The starting design is an 82-residue minibinder with two helices, and modelling finds no settled way for it to sit on its target, the pyocin activator protein PrtN from Variovorax paradoxus. All structures and outcomes here are computed predictions of the interface, untested by experiment.

Target sequence: MTPSALDSSSFEALHMELREALEAKHGPLLGGRALVTSMGHNTSAGLRQAQKRGQVPVALFNLPNRRGYFALTSDVAAWLARARLTGAPASKKGQPIETS

Starting binder: NKKKTAEEIRKEIREFVRENLENIRNGYRYFMRKAREAGSPEKAEEYRKQGREQVKRLLRAMIFIVKEMLKELEEAEKKEKQ

A model of the two together, with the target as the first chain:
């Protein structure tokens, strides 16, 4: 999924830490403002445009009768773990990662 | 108190599937672009693998939700035949 075999244990540990923190606060799905800010965007419209341009690094989906995009919290945590370990840029430089 | 009709549920299924297939396509495009921009064949392959794994997870989620919507549809169809 991510780094080479030599880096797999570091990724797995960080992924689990981030997943536990995010799931404790938001549960197994992220939506609404929590998703928008976790992906490094300021507005849902910004996230929507990035999704249409193929610029969102996490699989997003809709739910019946619910507005907006959702992501699995585990996928967001995995993306954040990869960004931290591989130096991959977040969507915006300097923007803090919020879990609320 | 108002229950959805069978026709309303069919419309919801069509819209849900259409929207989520587009989401799958857009999400995979990210990984395809990252693979093209990668500085090594190894990194390119890692991006393509990430894309395929995320597509699988999204498809599984979509299938689960559609199965639940189909149960609701079958119930509505039974009531409308009475």
């Amino acid at each position: 999924m991510t780094p080479s075999a030599l880096d797999s244990s570091s990724f797995e540990a960080l992924h689990m830490e981030l997943r536990e923190a995010l799931e404790a606060k938001h549960g197994p799905l992220l939506g609404g403002r929590a998703l928008v800010t976790s992906m490094g965007h300021n507005t849902s419209a910004g996230l929507r445009q990035a999704q249409k341009r193929g610029q969102v690094p996490v699989a997003l989906f809709n739910l019946p009768n619910r507005r907006g995009y959702f992501a699995l919290t585990s996928d967001v945590a995995a993306w954040l773990a990869r960004a931290r370990l591989t130096g991959a840029p977040a969507s915006k430089k300097g923007q803090p990662i919020e879990t609320s | 108190n108002k229950k959805k009709t069978a026709e309303e549920i069919r419309k919801e299924i069509r819209e849900f599937v259409r929207e989520n297939l587009e989401n799958i396509r857009n999400g995979y495009r990210y990984f395809m672009r990252k693979a093209r921009e990668a500085g090594s064949p190894e990194k390119a392959e890692e991006y393509r693998k990430q894309g395929r794994e995320q597509v699988k997870r999204l498809l599984r989620a979509m299938i689960f939700i559609v199965k639940e919507m189909l149960k609701e549809l079958e119930e509505a169809e039974k009531k409308e035949k009475q």

Each variant is compared with the parent sequence, meaning the best design so far. Residues belong to the binder unless marked as the target's.

The first variant has asparagine in place of both Arg33 on helix 1 and Leu58 on helix 2. The result is a large predicted gain. The binder now has a defined position: Asn33 hydrogen-bonds to the backbone of target Arg53 and Gly54, while Asn58 rests against target Leu72 and hydrogen-bonds to target Asp75. A short, neutral amide plausibly suits both polar sites, though the two contributions cannot be separated. This variant becomes the parent sequence.

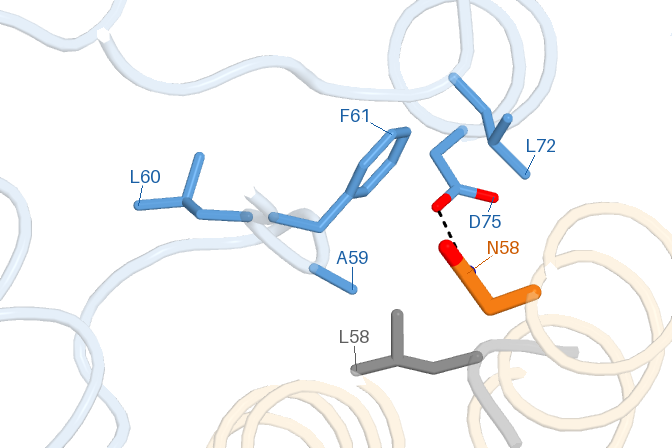
Asparagine in place of Leu58 near target Leu72 and Asp75, with the old side chain gray, the new one orange and target residues blue. Here and below, any dashes link polar atoms that lie close in one sampled model; only those that persist from model to model count as bonds in the text.

Next come methionine in place of Lys3, glutamine in place of Glu19 and phenylalanine in place of Tyr30, for a large predicted loss. Position 3, in a loop, makes no lasting contact, and position 19 only grazes target Asn62 either way. Phe30 still covers the target loop from Gly54 to Pro57. Elsewhere, Glu46 leaves target Leu6 and Gln50 leaves target Phe11, changes that the local contacts do not explain.

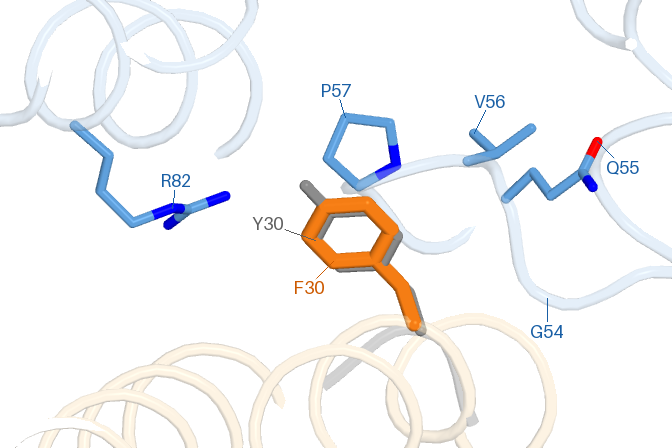
Phenylalanine in place of Tyr30, beside target Gly54, Gln55, Val56 and Pro57.

Lysine in place of Gln54 and methionine in place of Asn58 bring a large predicted loss. In the parent sequence, both helix 2 amides meet target Asp75, and Gln54 also touches target Val58. The variant cannot be placed reliably. Methionine cannot donate asparagine's hydrogen bond, and a positive charge near the aspartate is apparently no substitute.

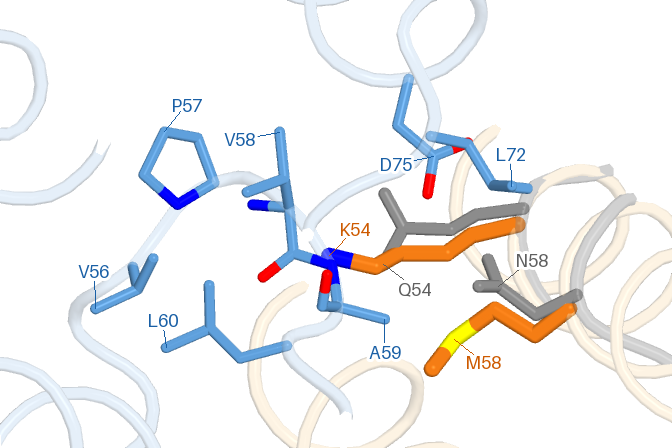
Lysine in place of Gln54 and methionine in place of Asn58, overlaid on the parent pose near target Val58, Leu72 and Asp75.

With histidine in place of Phe31, lysine in place of Glu46 and valine in place of Met69, the prediction is a large loss. The original residues lie against target Arg82, Leu6 and Pro64, respectively, and no dependable arrangement survives their replacement. The more polar ring, the reversed charge or the shorter side chain could each be responsible.

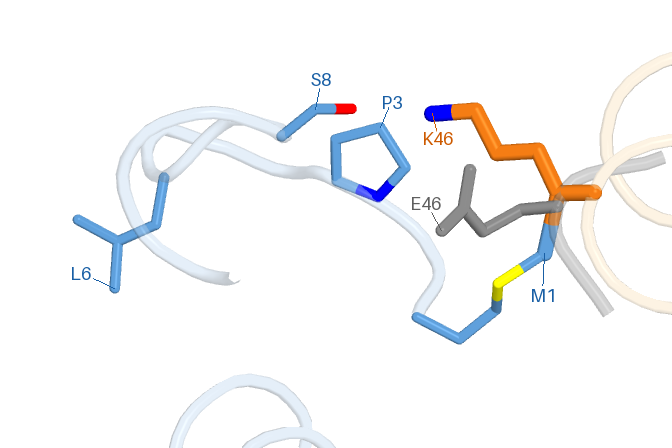
Lysine in place of Glu46, with target Met1, Pro3, Leu6 and Ser8.

Phenylalanine in place of both Tyr30 and Met69 produces a large predicted loss. Phe30 keeps its contacts with target Gly54 through Pro57, and Phe69 still meets target Pro64, yet Glu46 and Gln50 again part from target Leu6 and Phe11. The same pattern in both Phe30 variants suggests that the tyrosine hydroxyl matters, although neither tests it alone.

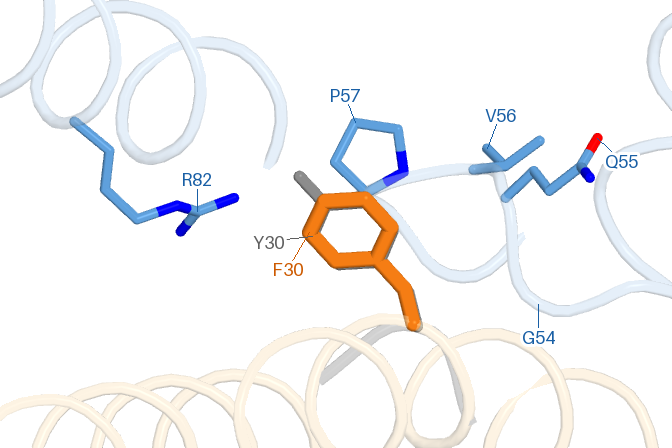
Phenylalanine in place of Tyr30, with target Gly54 through Pro57 and Arg82.

Another variant alters helix 2, with glutamine in place of Glu42, lysine in place of Glu46 and glutamine in place of Arg57. A large predicted loss follows, and the binder's position becomes uncertain. Glu42 only skims target Met1 in the parent, but Glu46 touches target Leu6 and Arg57 forms a salt bridge with target Asp75. Neutral glutamine cannot keep that charge pair, which is one likely cost.

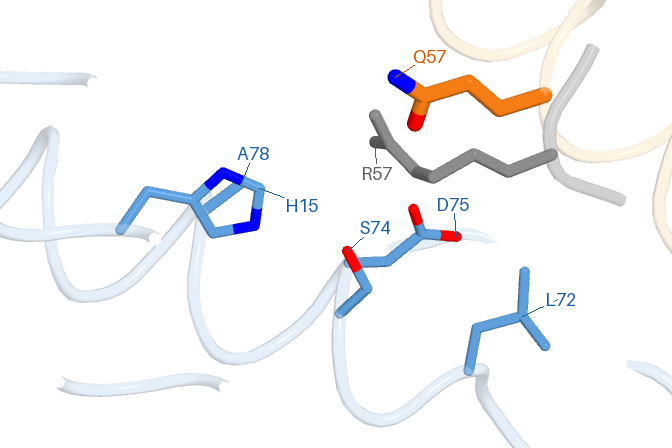
Glutamine in place of Arg57, near target His15 and Asp75.

Arginine in place of Glu19, valine in place of Phe31 and methionine in place of Gln50 together give a large predicted loss. In the parent, Phe31 and Gln50 both lean on target Arg82, with Gln50 also hydrogen-bonding to it and touching target Phe11. The variant has no clear binding mode. Valine lacks the flat ring that can lie along an arginine, but its share of the loss is unknown.

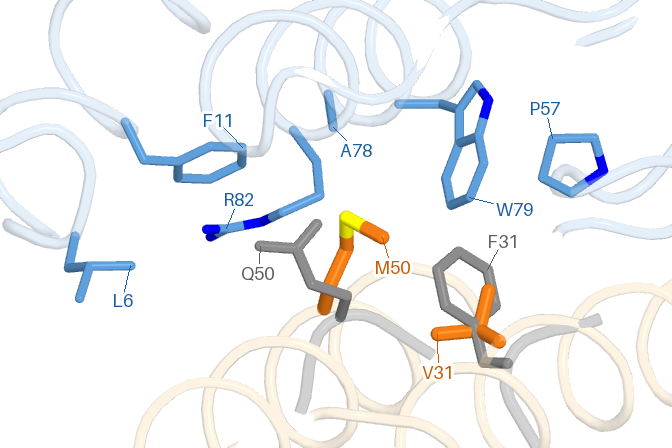
Methionine in place of Gln50 and valine in place of Phe31, near target Phe11, Pro57 and Arg82.

Glutamate in place of both Asn33 and Lys67 leads to a large predicted loss. Position 67 has no steady partner before or after. Glu33 gives up the hydrogen bonds to the backbone of target Arg53 and Gly54, perhaps because a carboxylate cannot donate to backbone carbonyls. Nearby, Asn26 loses target Gln51, and Arg29 loses target Lys52 and Gly54.

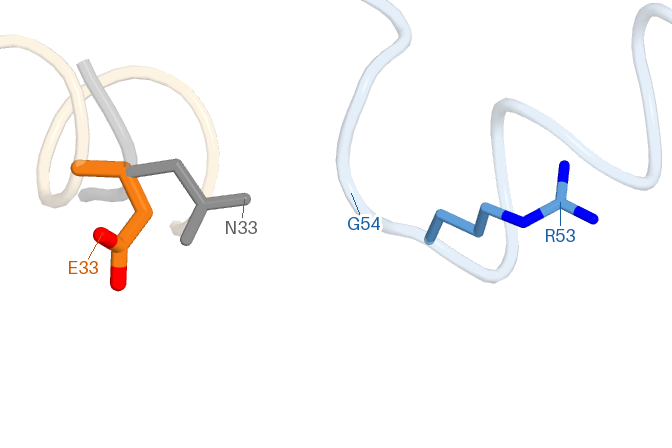
Glutamate in place of Asn33, beside target Arg53 and Gly54.

Glutamine in place of Glu19, methionine in place of Gln50 and leucine in place of Val66 together give a predicted gain. Gln19 settles against target Asn62, which glutamate only brushes. Met50 keeps contact with target Arg82 without the hydrogen bond and exchanges target Phe11 for target Leu6, a reasonable partner for a flexible nonpolar chain. Leu66, like valine, has no regular target contact. Along helix 1, Glu12 gains a hydrogen bond to target Asn65, while Phe16 and Asn20 reach target Phe61.

No single mutation can take the credit, and two of them also occur in the losing combinations above, which shows how much the accompanying changes matter. All three join Asn33 and Asn58 in the new parent sequence.

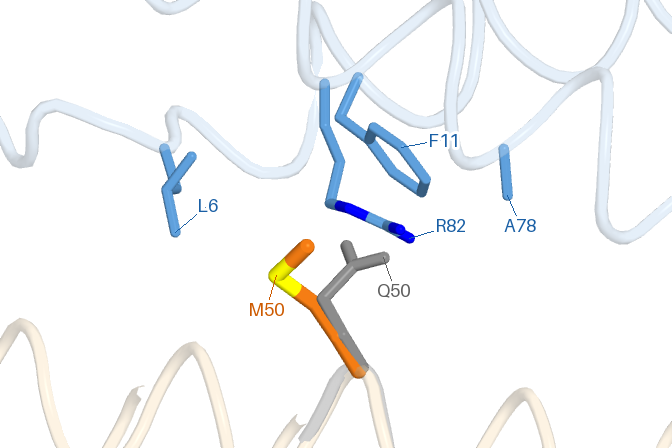
Methionine in place of Gln50, among target Leu6, Phe11, Ala78 and Arg82.

Tyrosine in place of Phe31, alanine in place of Lys43 and leucine in place of Gln54 yield a predicted loss. Tyr31 moves from target Arg82 to target Pro57 and hydrogen-bonds to its backbone. Leu54 keeps target Val58 and Asp75 but drops target Ala59, and position 43 stays out of the interface. Glu46 gains a salt bridge to target Arg82, Tyr47 also meets that arginine, and Met50 reaches target Phe11. However, Glu12, Phe16 and Gln19 lose target Asn65, Phe61 and Asn62, so added contacts on helix 2 may not repay those lost on helix 1.

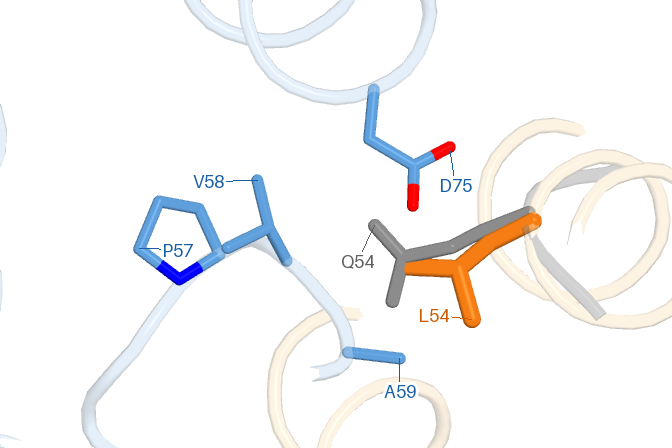
Leucine in place of Gln54, near target Val58, Ala59 and Asp75.

For glutamate in place of Met50 and valine in place of Asn58, a large loss is predicted. Glu50 leaves target Leu6 and scarcely reaches target Arg82, despite their opposite charges. The binder's Val58 touches target Phe61 instead of target Leu72 and cannot hydrogen-bond to target Asp75. The interface appears to shift: Asn23 trades its hydrogen bond to the backbone of target Leu60 for one to target Gln51, and Gln54 bonds to the backbone of target Ala59. Phe16 loses target Phe61, and Glu22 loses its salt bridge to target Arg48.

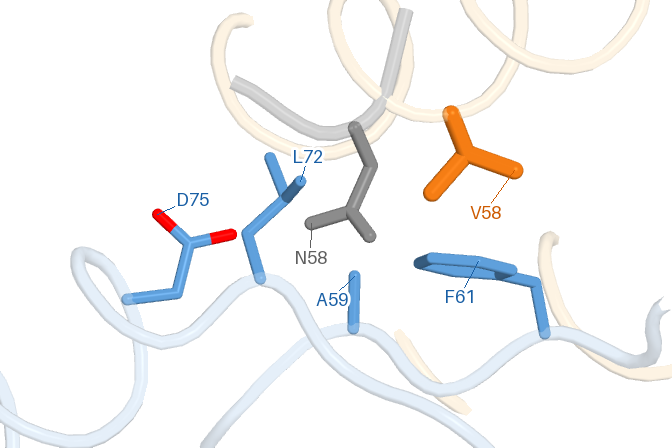
Valine in place of Asn58, with target Phe61, Leu72 and Asp75.

A variant with alanine in place of Gln19, tryptophan in place of Asn23 and glutamine in place of Met62 shows a large predicted loss and no trustworthy placement. All three parent residues hold one target loop. Gln19 touches target Asn62, Asn23 hydrogen-bonds to that residue and to the backbone of target Leu60, and Met62 lies against target Phe61. Tryptophan may be too bulky here, while the other mutations reduce reach or nonpolar surface.

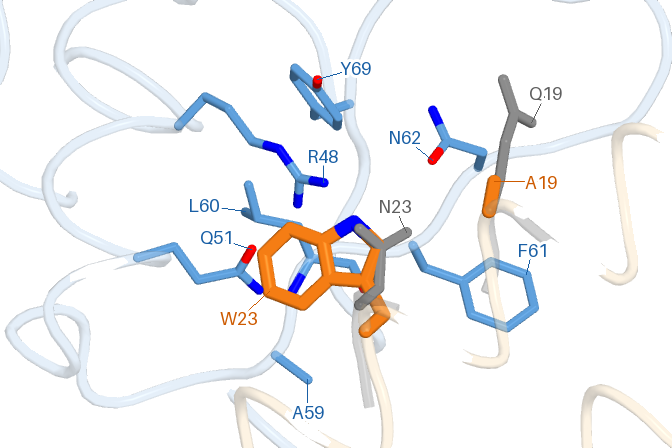
Tryptophan in place of Asn23 and alanine in place of Gln19, overlaid on the parent pose near target Leu60, Phe61 and Asn62.

Arginine in place of Asn26, tyrosine in place of Gln54 and lysine in place of Arg57 amount to a large predicted loss. In the parent, Asn26 fits against target Gln51 and Lys52, Gln54 against target Val58, Ala59 and Asp75, and Arg57 touches target His15 while pairing with that aspartate. The variant finds no convincing fit. Lysine preserves the charge, so crowding at 26 or 54, or the missing guanidinium group, may be the cause.

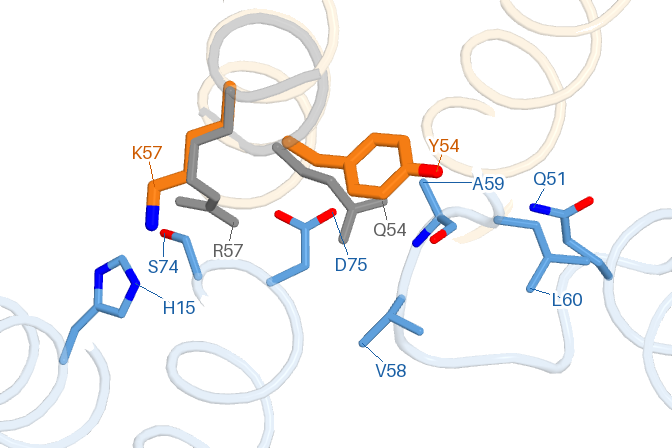
Lysine in place of Arg57 and tyrosine in place of Gln54, overlaid on the parent pose near target His15, Val58 and Asp75.

Proline in place of both Glu22 and Phe31, along with histidine in place of Asn33, results in a large predicted loss. In the parent, these positions supply the salt bridge to target Arg48, a contact with target Arg82 and the hydrogen bonds to the backbone of target Arg53 and Gly54. The variant's placement is unresolved. Proline lacks the backbone hydrogen that a helix relies on, so two of them probably distort helix 1.

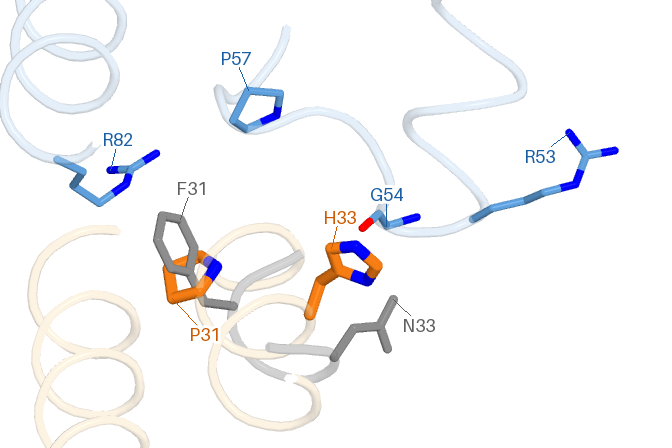
Histidine in place of Asn33 and proline in place of Phe31, overlaid on the parent pose near target Arg53, Gly54, Pro57 and Arg82.

With tyrosine in place of Asn26, phenylalanine in place of Gln54 and arginine in place of Phe64, the predicted loss is large and the complex is poorly defined. Aromatic rings may not fit where the two amides meet target Gln51 and Val58 and their neighbours. Phe64 has no persistent target contact, although a charge there could disturb the binder's own fold.

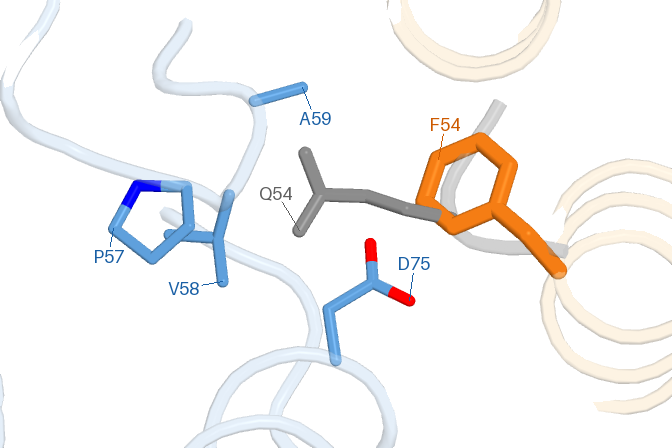
Phenylalanine in place of Gln54, near target Pro57, Val58, Ala59 and Asp75.

Asparagine in place of Arg29, serine in place of Arg57 and aspartate in place of Asn58 cause a large predicted loss, leaving no reliable pose. In the parent, Arg29 hydrogen-bonds to the backbone of target Lys52, while Arg57 and Asn58 both engage target Asp75. The shorter side chains at 29 and 57 may not reach, and Asp58 would probably repel the target's aspartate.

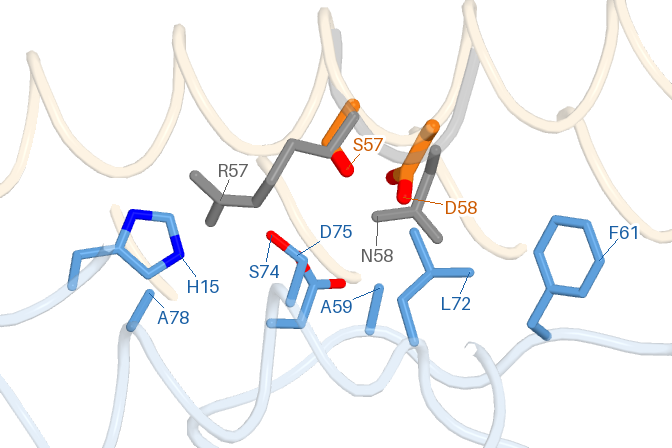
Serine in place of Arg57 and aspartate in place of Asn58, overlaid on the parent pose near target His15, Leu72 and Asp75.

The best design overall differs from the start by Gln19, Asn33, Met50, Asn58 and Leu66. It shows a large predicted gain over the starting design, and its interface is modelled with confidence.

Final binder: NKKKTAEEIRKEIREFVRQNLENIRNGYRYFMNKAREAGSPEKAEEYRKMGREQVKRNLRAMIFILKEMLKELEEAEKKEKQ

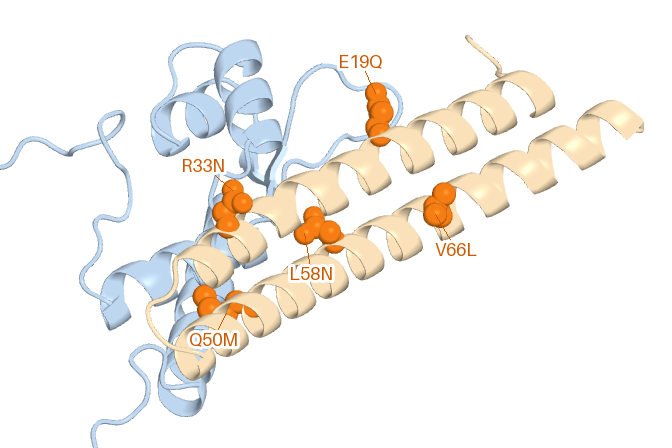
The whole final complex, with the target pale blue, the binder pale orange and the side chains that differ from the start as orange spheres.

The predictions favor a binder that meets this target's exposed loop backbone with short, neutral amides, as Asn23 and Asn33 do, and surrounds target Asp75 with Gln54, Arg57 and Asn58. They also favor tyrosine at 30 over target Gly54 through Pro57, phenylalanine at 31 against target Arg82, and an uncharged, flexible chain at 50. Nonpolar Phe16, Ala61, Met62, Ile65 and Met69 cover the patch formed by target Phe61 and Pro64, while Glu22 pairs with target Arg48.

Because the mutations come in combinations, the cautions are inferences. The predictions argue against negative charge at 33, 50 or 58, nonpolar side chains at 58, bulky rings at 23, 26 or 54, lysine at 46, replacement of Arg57 and proline within helix 1.